Scientist: The target is a nuclear transport factor 2 family protein from Alphaproteobacteria: MDYEEKHKLARAFLSVLANPDEATAGAVTSPDMVWSFPGSSRISGEAHGLEQIMKRARTIAEFGVKVEIQHATFDLAGRVSMILHNTAFRNGRNLDERVSAVFTLRGDKIVRLDTYLSDVAMAETFFS

The starting minibinder is: SDDEIMFSVVADEDGKKRVYFLKLSADSEDDGVKVTKIKRHPDGSADVTVRLKNGKETTKHVLK

A model of the two together, with the target as the first chain:
């Protein structure tokens, strides 16, 4: 896949965080996909496969997270890093963070998403 | 402005992953991790090289 195709695949997955849609997620993820999310919140840890991925995606959407995609970067290993600015307000708590979403691809499918946060503790509080 | 564009680098430090957030700027640094080279392309994209704490360099391609 060239850079533009990789970018499109990552954006398709990220659209699921704003508007969860299992068909869209299933079209771009491998059956063995793992989504790693840092910290010890209700959405943290490894989500394995479409069912767990969708459960996490629905929770993020229910918490009202607005996902703003800023830039794509690509490394020599062929991974796509999407820089996000995520904001939300819920139950008197603010989420305001930068996110590095690092996608590992195989063929035309996502096999791994490693999420890195600018402030893990703040996110733990927000998603608690 | 391109100088406000942020990107990230993930480094393996003693078996743990750590993320650094940097700007697309020649003077950008985050806790000892530094931008050392920027090559801009006519289409508005750039290749940015970052020196990690262990002295190794990595290069990322940044799309606008």
């Amino acid at each position: 896949m060239d850079y533009e195709e990789k970018h499109k695949l990552a954006r398709a997955f990220l659209s699921v965080l704003a508007n969860p849609d299992e068909a869209t997620a299933g079209a771009v993820t491998s059956p063995d996909m793992v989504w790693s999310f840092p910290g010890s919140s209700r959405i943290s840890g490894e989500a394995h496969g479409l069912e767990q991925i969708m459960k996490r995606a629905r929770t993020i959407a229910e918490f009202g997270v607005k996902v703003e995609i800023q830039h794509a970067t690509f490394d020599l290993a062929g991974r796509v890093s999407m820089i996000l600015h995520n904001t939300a307000f819920r139950n008197g708590r603010n989420l305001d963070e930068r996110v590095s979403a690092v996608f590992t691809l195989r063929g035309d499918k996502i096999v791994r998403l490693d999420t890195y946060l600018s402030d893990v503790a703040m996110a733990e509080t927000f998603f608690s | 402005s391109d100088d406000e564009i942020m990107f990230s680098v993930v480094a393996d430090e003693d078996g743990k992953k750590r993320v650094y957030f940097l700007k697309l700027s020649a003077d950008s640094e985050d806790d000892g991790v530094k931008v050392t080279k920027i090559k801009r392309h006519p289409d508005g994209s750039a290749d940015v090289t970052v020196r990690l704490k262990n002295g190794k360099e990595t290069t990322k391609h940044v799309l606008k």

Colleague: Every structure and effect here is predicted, and none rests on measured binding.

Scientist: Does Ile5→Leu/Phe21→Ala/Val62→Ile leave the binder's affinity intact?

Colleague: No, predicted affinity drops sharply, and no reliable binding arrangement emerges. In the starting design, Ile5 rests on the target's His71, Val62 on its Thr73, and Phe21 across its Arg98, Val99, Ser100 and Ser118. Two substitutions are conservative, so I suspect the loss of the broad aromatic ring, though it isn't tested alone.

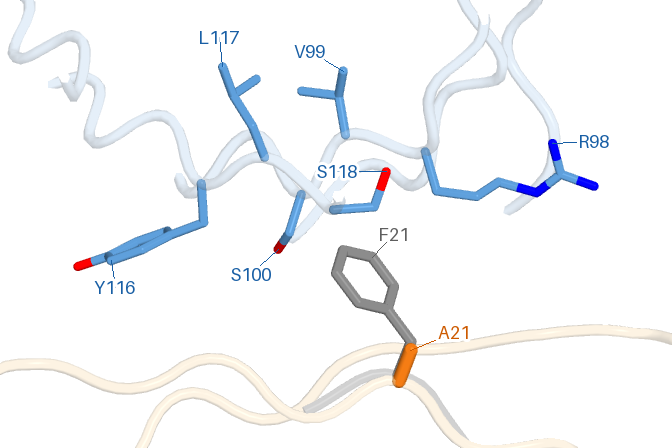
Phe21→Ala overlaid on the earlier pose near target Arg98, Val99 and Ser100, with the old side chain gray, the new one orange and target residues blue. Only one of the repeated predictions is pictured each time, with dashes for its possible hydrogen bonds; the text follows the consensus of the predictions, so the two can differ.

Scientist: How does Phe7→Leu/Lys64→Arg alter recognition of the target?

Colleague: Predicted recognition is about the same, so the starting design remains the incumbent, our best so far. Leucine, like phenylalanine, only grazes the target's Thr73 and Ile83. Lys64 brushes the target's His71, while arginine finds no lasting partner. Both positions seem peripheral.

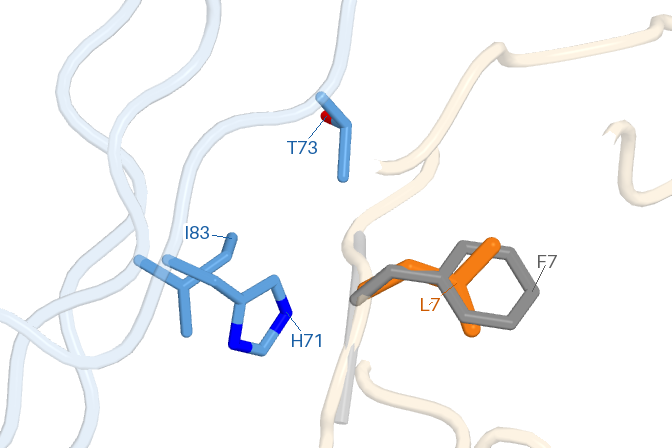
Phe7→Leu beside target His71, Thr73 and Ile83.

Scientist: Were the binder to carry Phe7→Leu/Val62→His, how would it fare?

Colleague: Likely far worse than the incumbent, with no dependable placement on the target. Leu7 is tolerated in the previous step, which points toward His62. A larger, polar ring may fit poorly where valine meets the target's Thr73.

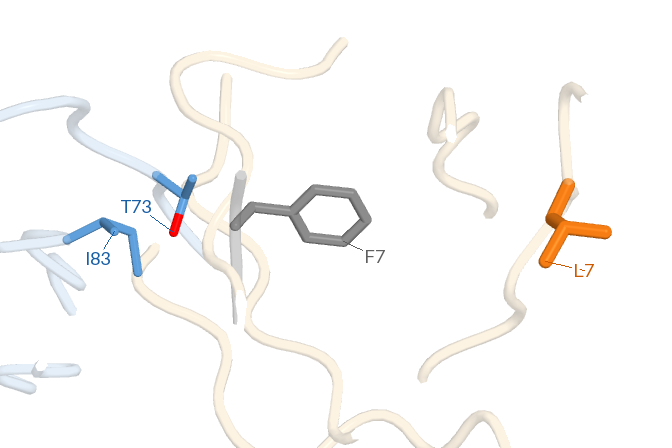
Phe7→Leu overlaid on the earlier pose, near target Thr73 and Ile83.

Scientist: Does affinity hold up with Ile5→Val/Lys64→Thr?

Colleague: Predicted affinity actually increases, and this becomes the incumbent. The shorter Val5 touches the target's His71 more lightly, and Thr64 has no steady contact. Elsewhere, the binder's Met6 settles against His71 and Phe21 against the target's Ile83, but His61 and Leu63 lose backbone hydrogen bonds to the target's Phe74 and Ala72. These mixed changes don't clearly explain the gain.

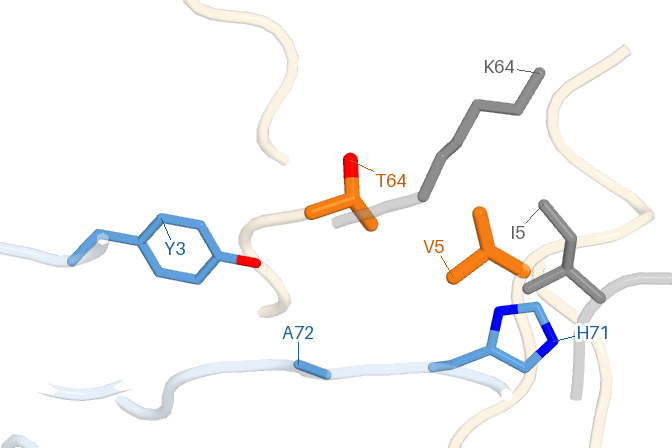
Ile5→Val/Lys64→Thr with target Tyr3, His71 and Ala72.

Scientist: What does Met6→Asn/Lys17→Gln/Lys60→Tyr do to recognition?

Colleague: Predicted recognition improves greatly, and all three substitutions carry forward. The pose shifts, and Asn6 only skims the target's His71, Ile83 and Arg98, where methionine sat closely. Lys17 hardly reached the target's Tyr116, whereas Gln17 hydrogen-bonds to it and to Arg79 and Asp114. An amide can both donate and accept hydrogen bonds, which suits such mixed partners.

Tyr60 lies against the target's Thr73 and Asp75, where lysine had no stable contact in the previous incumbent. The binder's Ser8 also gains hydrogen bonds to the target's Thr73 and Ser81. No single substitution can take the credit.

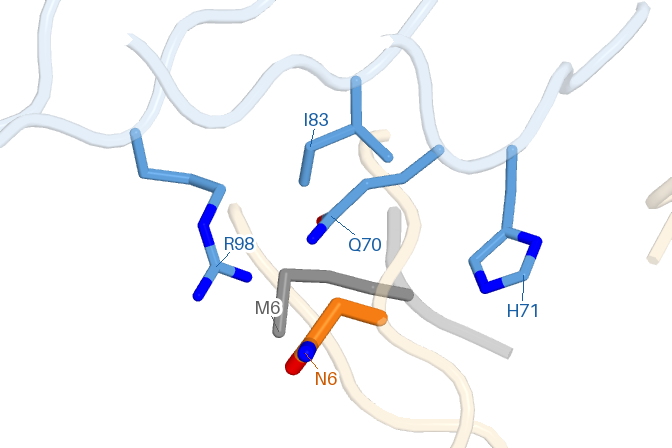
Met6→Asn among target Gln70, His71, Ile83 and Arg98.

Scientist: How would a binder with Ser8→Gly/Asp12→Ile/Tyr60→Lys compare with the incumbent?

Colleague: Likely far worse, and its position on the target is uncertain. Glycine lacks the hydroxyl that bonds to the target's Ser81 and Ser100, isoleucine cannot keep Asp12's salt bridge with the target's Arg79, and lysine removes the ring lying on Thr73 and Asp75. Any of these could matter.

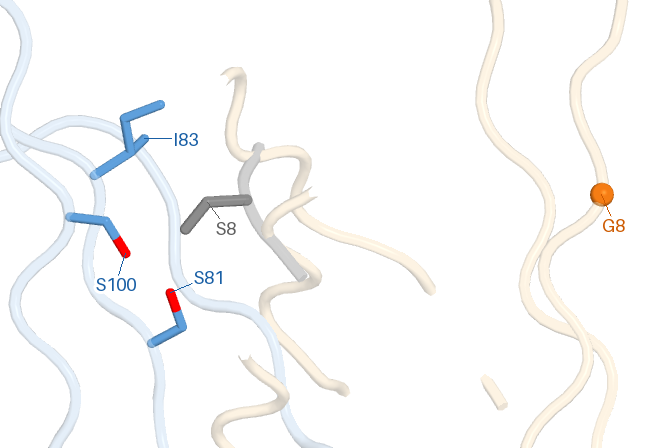
Ser8→Gly overlaid on the earlier pose, near target Ser81, Ile83 and Ser100.

Scientist: Is affinity preserved with Asn6→Val/Val19→Ala/Phe21→Tyr?

Colleague: No, predicted affinity falls steeply. Position 6 stays marginal, and Ala19 still meets the target's Tyr116. Tyr21 hydrogen-bonds to the backbone of the target's Ser100 but loses phenylalanine's contacts with Arg98 and Val99, and Gln17 lets go of the target's Arg79. Accommodating the extra hydroxyl may displace the ring, so a new hydrogen bond need not be a net gain.

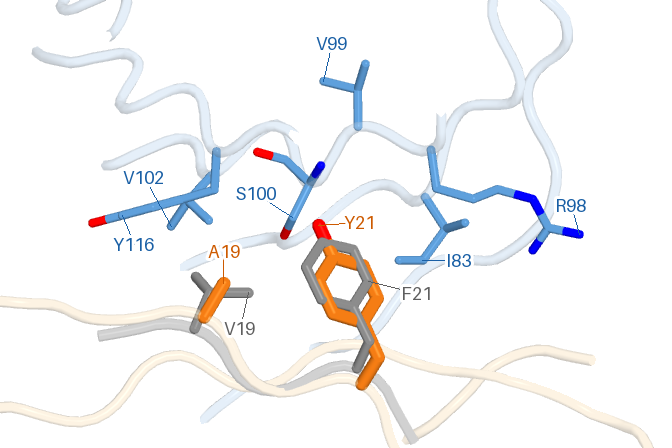
Phe21→Tyr and Val19→Ala with target Arg98, Val99, Ser100 and Tyr116.

Scientist: How is recognition affected by Val10→Gln/Phe21→Val?

Colleague: It is predicted to worsen greatly, with no convincing complex. Val10 fits against the target's Arg79 and Val102, where glutamine is longer and more polar. Valine at 21 is probably too small to span the target's Ile83 and Arg98 through Ser100, echoing the alanine in the first step.

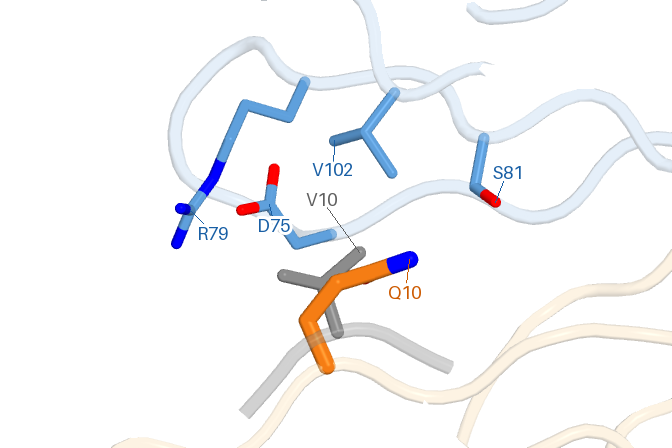
Val10→Gln near target Asp75, Arg79, Ser81 and Val102.

Scientist: Suppose the binder carries Gln17→Ile/Val19→Arg. How does it fare?

Colleague: Likely far worse, and the prediction cannot place it reliably. Isoleucine's side chain can make none of Gln17's hydrogen bonds to the target's Arg79, Asp114 and Tyr116. Arginine also puts a long, charged group where a small hydrophobic one touched Tyr116, which may add to the damage.

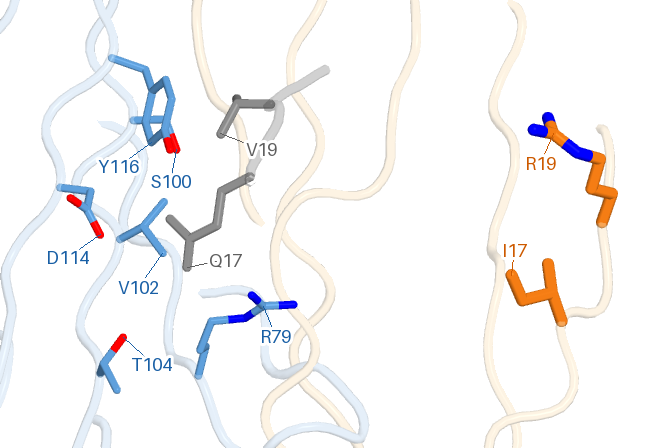
Gln17→Ile/Val19→Arg overlaid on the earlier pose, near target Arg79, Asp114 and Tyr116.

Scientist: Does Phe7→Leu/Val10→Leu/Tyr60→Leu keep affinity intact?

Colleague: No, expected affinity is much lower. Leu7 remains peripheral. On the target, Leu10 keeps Val102 but trades Arg79 for Tyr116, while Leu60 keeps Asp75 but loses Thr73. The binder's Ser8 loses its bonds to Thr73 and Ser81, and Asp12 its salt bridge. The larger residue at 10 may push that strand out of position, though the missing ring at 60 could contribute.

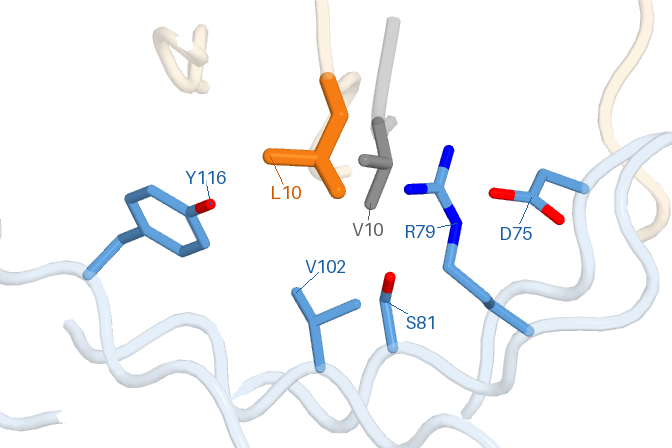
Val10→Leu among target Arg79, Ser81, Val102 and Tyr116.

Scientist: How does Gln17→Ala/His61→Leu change recognition?

Colleague: Predicted recognition is far poorer. Leu61 retains histidine's contacts with the target's Tyr3 and Phe74, including the backbone hydrogen bond. Ala17, however, only brushes the target's Arg79 and Tyr116, with glutamine's hydrogen bonds gone, and Ser8 loses its bond to the target's Ser81. The missing amide is the likelier cause.

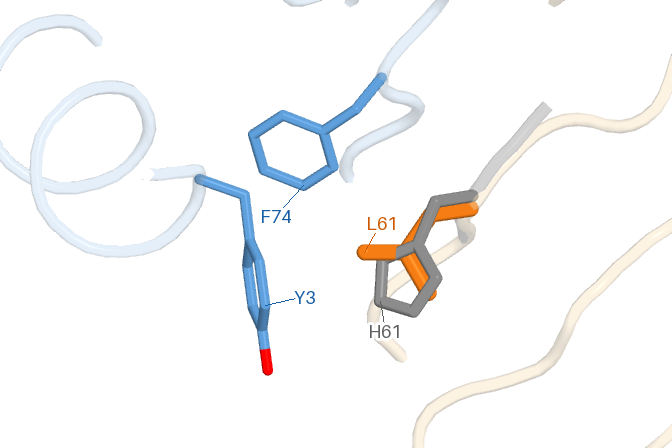
His61→Leu beside target Tyr3 and Phe74.

Scientist: Where would Ser8→Tyr/Gln17→Ser/Val19→Ile stand against the incumbent?

Colleague: Likely far below it. Tyr8 exchanges serine's hydrogen bonds for packing against the target's Ile83, Arg98 and Ser100. The binder's Phe21 loses Ile83 and Arg98, suggesting that the rings compete for space. Ser17 is polar but apparently too short to replace glutamine's bonds, while Ile19 maintains contact with the target's Tyr116.

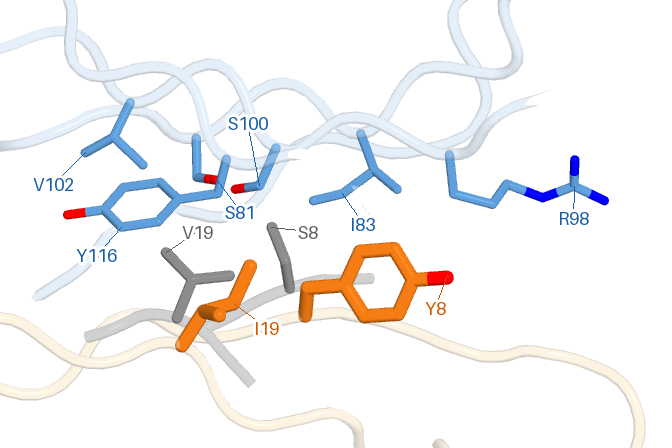
Ser8→Tyr and Val19→Ile with target Ile83, Arg98, Ser100 and Tyr116.

Scientist: Does the binder retain its affinity with Val10→Tyr/Tyr60→Lys?

Colleague: No, predicted affinity plunges, and no trustworthy pose is found. Tyrosine may be too bulky for valine's place against the target's Arg79 and Val102. Position 60 simultaneously gives up the ring that covers the target's Thr73 and Asp75, so the effects can't be separated.

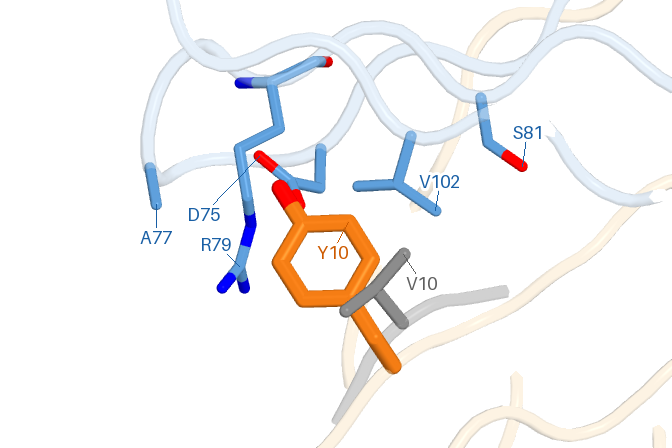
Val10→Tyr overlaid on the earlier pose, near target Asp75, Arg79, Ser81 and Val102.

Scientist: What happens to recognition with Val10→Pro/Val19→Ala?

Colleague: Predicted recognition improves, giving a new incumbent. Pro10 keeps valine's contacts with the target's Arg79 and Val102 and adds Asp75 and Ser81. Proline often disrupts strands, but its compact ring appears to suit this spot. Ala19 still touches the target's Tyr116, Gln17 gains a backbone hydrogen bond to that residue, and Phe21 reaches the target's Leu117.

The two smaller side chains may let the surfaces sit closer. Ala19's presence here also suggests that the seventh step's loss comes from its other substitutions.

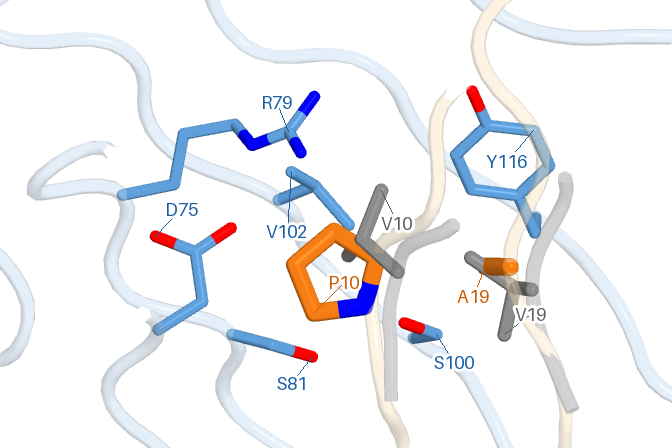
Val10→Pro/Val19→Ala with target Asp75, Arg79, Ser81, Val102 and Tyr116.

Scientist: Were the binder to carry Ser8→Gln/Pro10→Gly, how would it do?

Colleague: Likely far worse than the incumbent. Neither new residue holds a steady contact, so serine's hydrogen bonds and proline's packing both disappear. The binder's Asp12 loses the target's Arg79, and Gln17 loses Asp114. Glutamine is probably too long for position 8, while glycine leaves nothing to fill the space at 10.

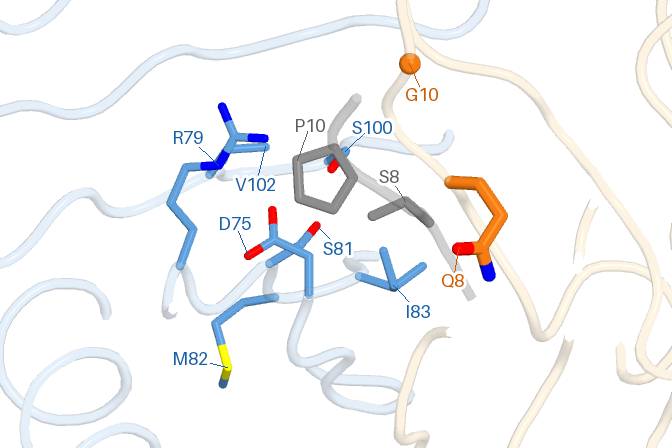
Ser8→Gln/Pro10→Gly near target Asp75, Arg79, Ser81, Ser100 and Val102.

Scientist: Does Ser8→Ala/Leu63→Trp leave affinity intact?

Colleague: No, predicted affinity drops heavily, and the incumbent stays. Ala8 touches the target's Ser100 but loses serine's hydrogen bonds. Trp63 keeps the target's His7 and Phe74 and the backbone bond to Ala72, and reaches Tyr3 and Glu4. Yet Pro10 slips off the target's Asp75 and Ser81, and Phe21 off Ile83. Extra contact at the edge seems not to offset a loosened centre, whichever substitution causes it.

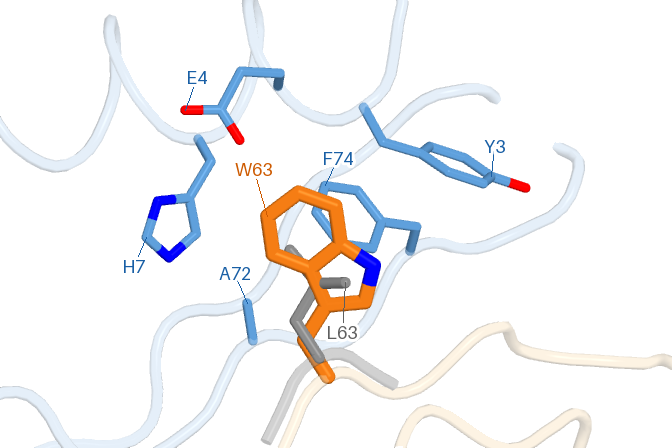
Leu63→Trp among target Tyr3, Glu4, His7, Ala72 and Phe74.

Scientist: Which design is best overall?

Colleague: The one carrying Ile5→Val/Met6→Asn/Val10→Pro/Lys17→Gln/Val19→Ala/Lys60→Tyr/Lys64→Thr. It has a confidently modelled interface and is predicted to bind far better than the start.

Its sequence is: SDDEVNFSVPADEDGKQRAYFLKLSADSEDDGVKVTKIKRHPDGSADVTVRLKNGKETTYHVLT

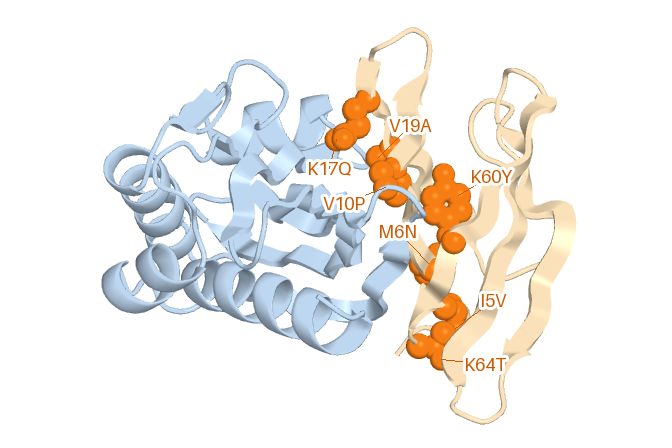
The whole final complex, with the target pale blue, the binder pale orange and side chains that differ from the start as orange spheres.

Scientist: So what does this target want from a binder?

Colleague: The predictions favor compact residues on the binder's first strand: serine at 8 to bond with the target's Ser81 and Ser100, and proline at 10 against Asp75, Arg79, Ser81 and Val102. Aspartate at 12 pairs with Arg79. On the second strand, they favor glutamine at 17 for the target's Arg79, Asp114 and Tyr116, a small hydrophobic residue at 19, and phenylalanine at 21 across Ile83 and Arg98 through Ser100.

On the fifth strand, tyrosine at 60 covers the target's Thr73 and Asp75, while His61 and Leu63 pair backbone to backbone with Phe74 and Ala72. Positions 7 and 64 look more forgiving.

Since the substitutions come in groups, individual preferences are inferences. Still, the predictions argue against bulk or glycine at 8 and 10, losing Ser8's hydroxyl or Gln17's amide, arginine at 19, shrinking the ring at 21 or adding a hydroxyl to it, and giving up tyrosine at 60.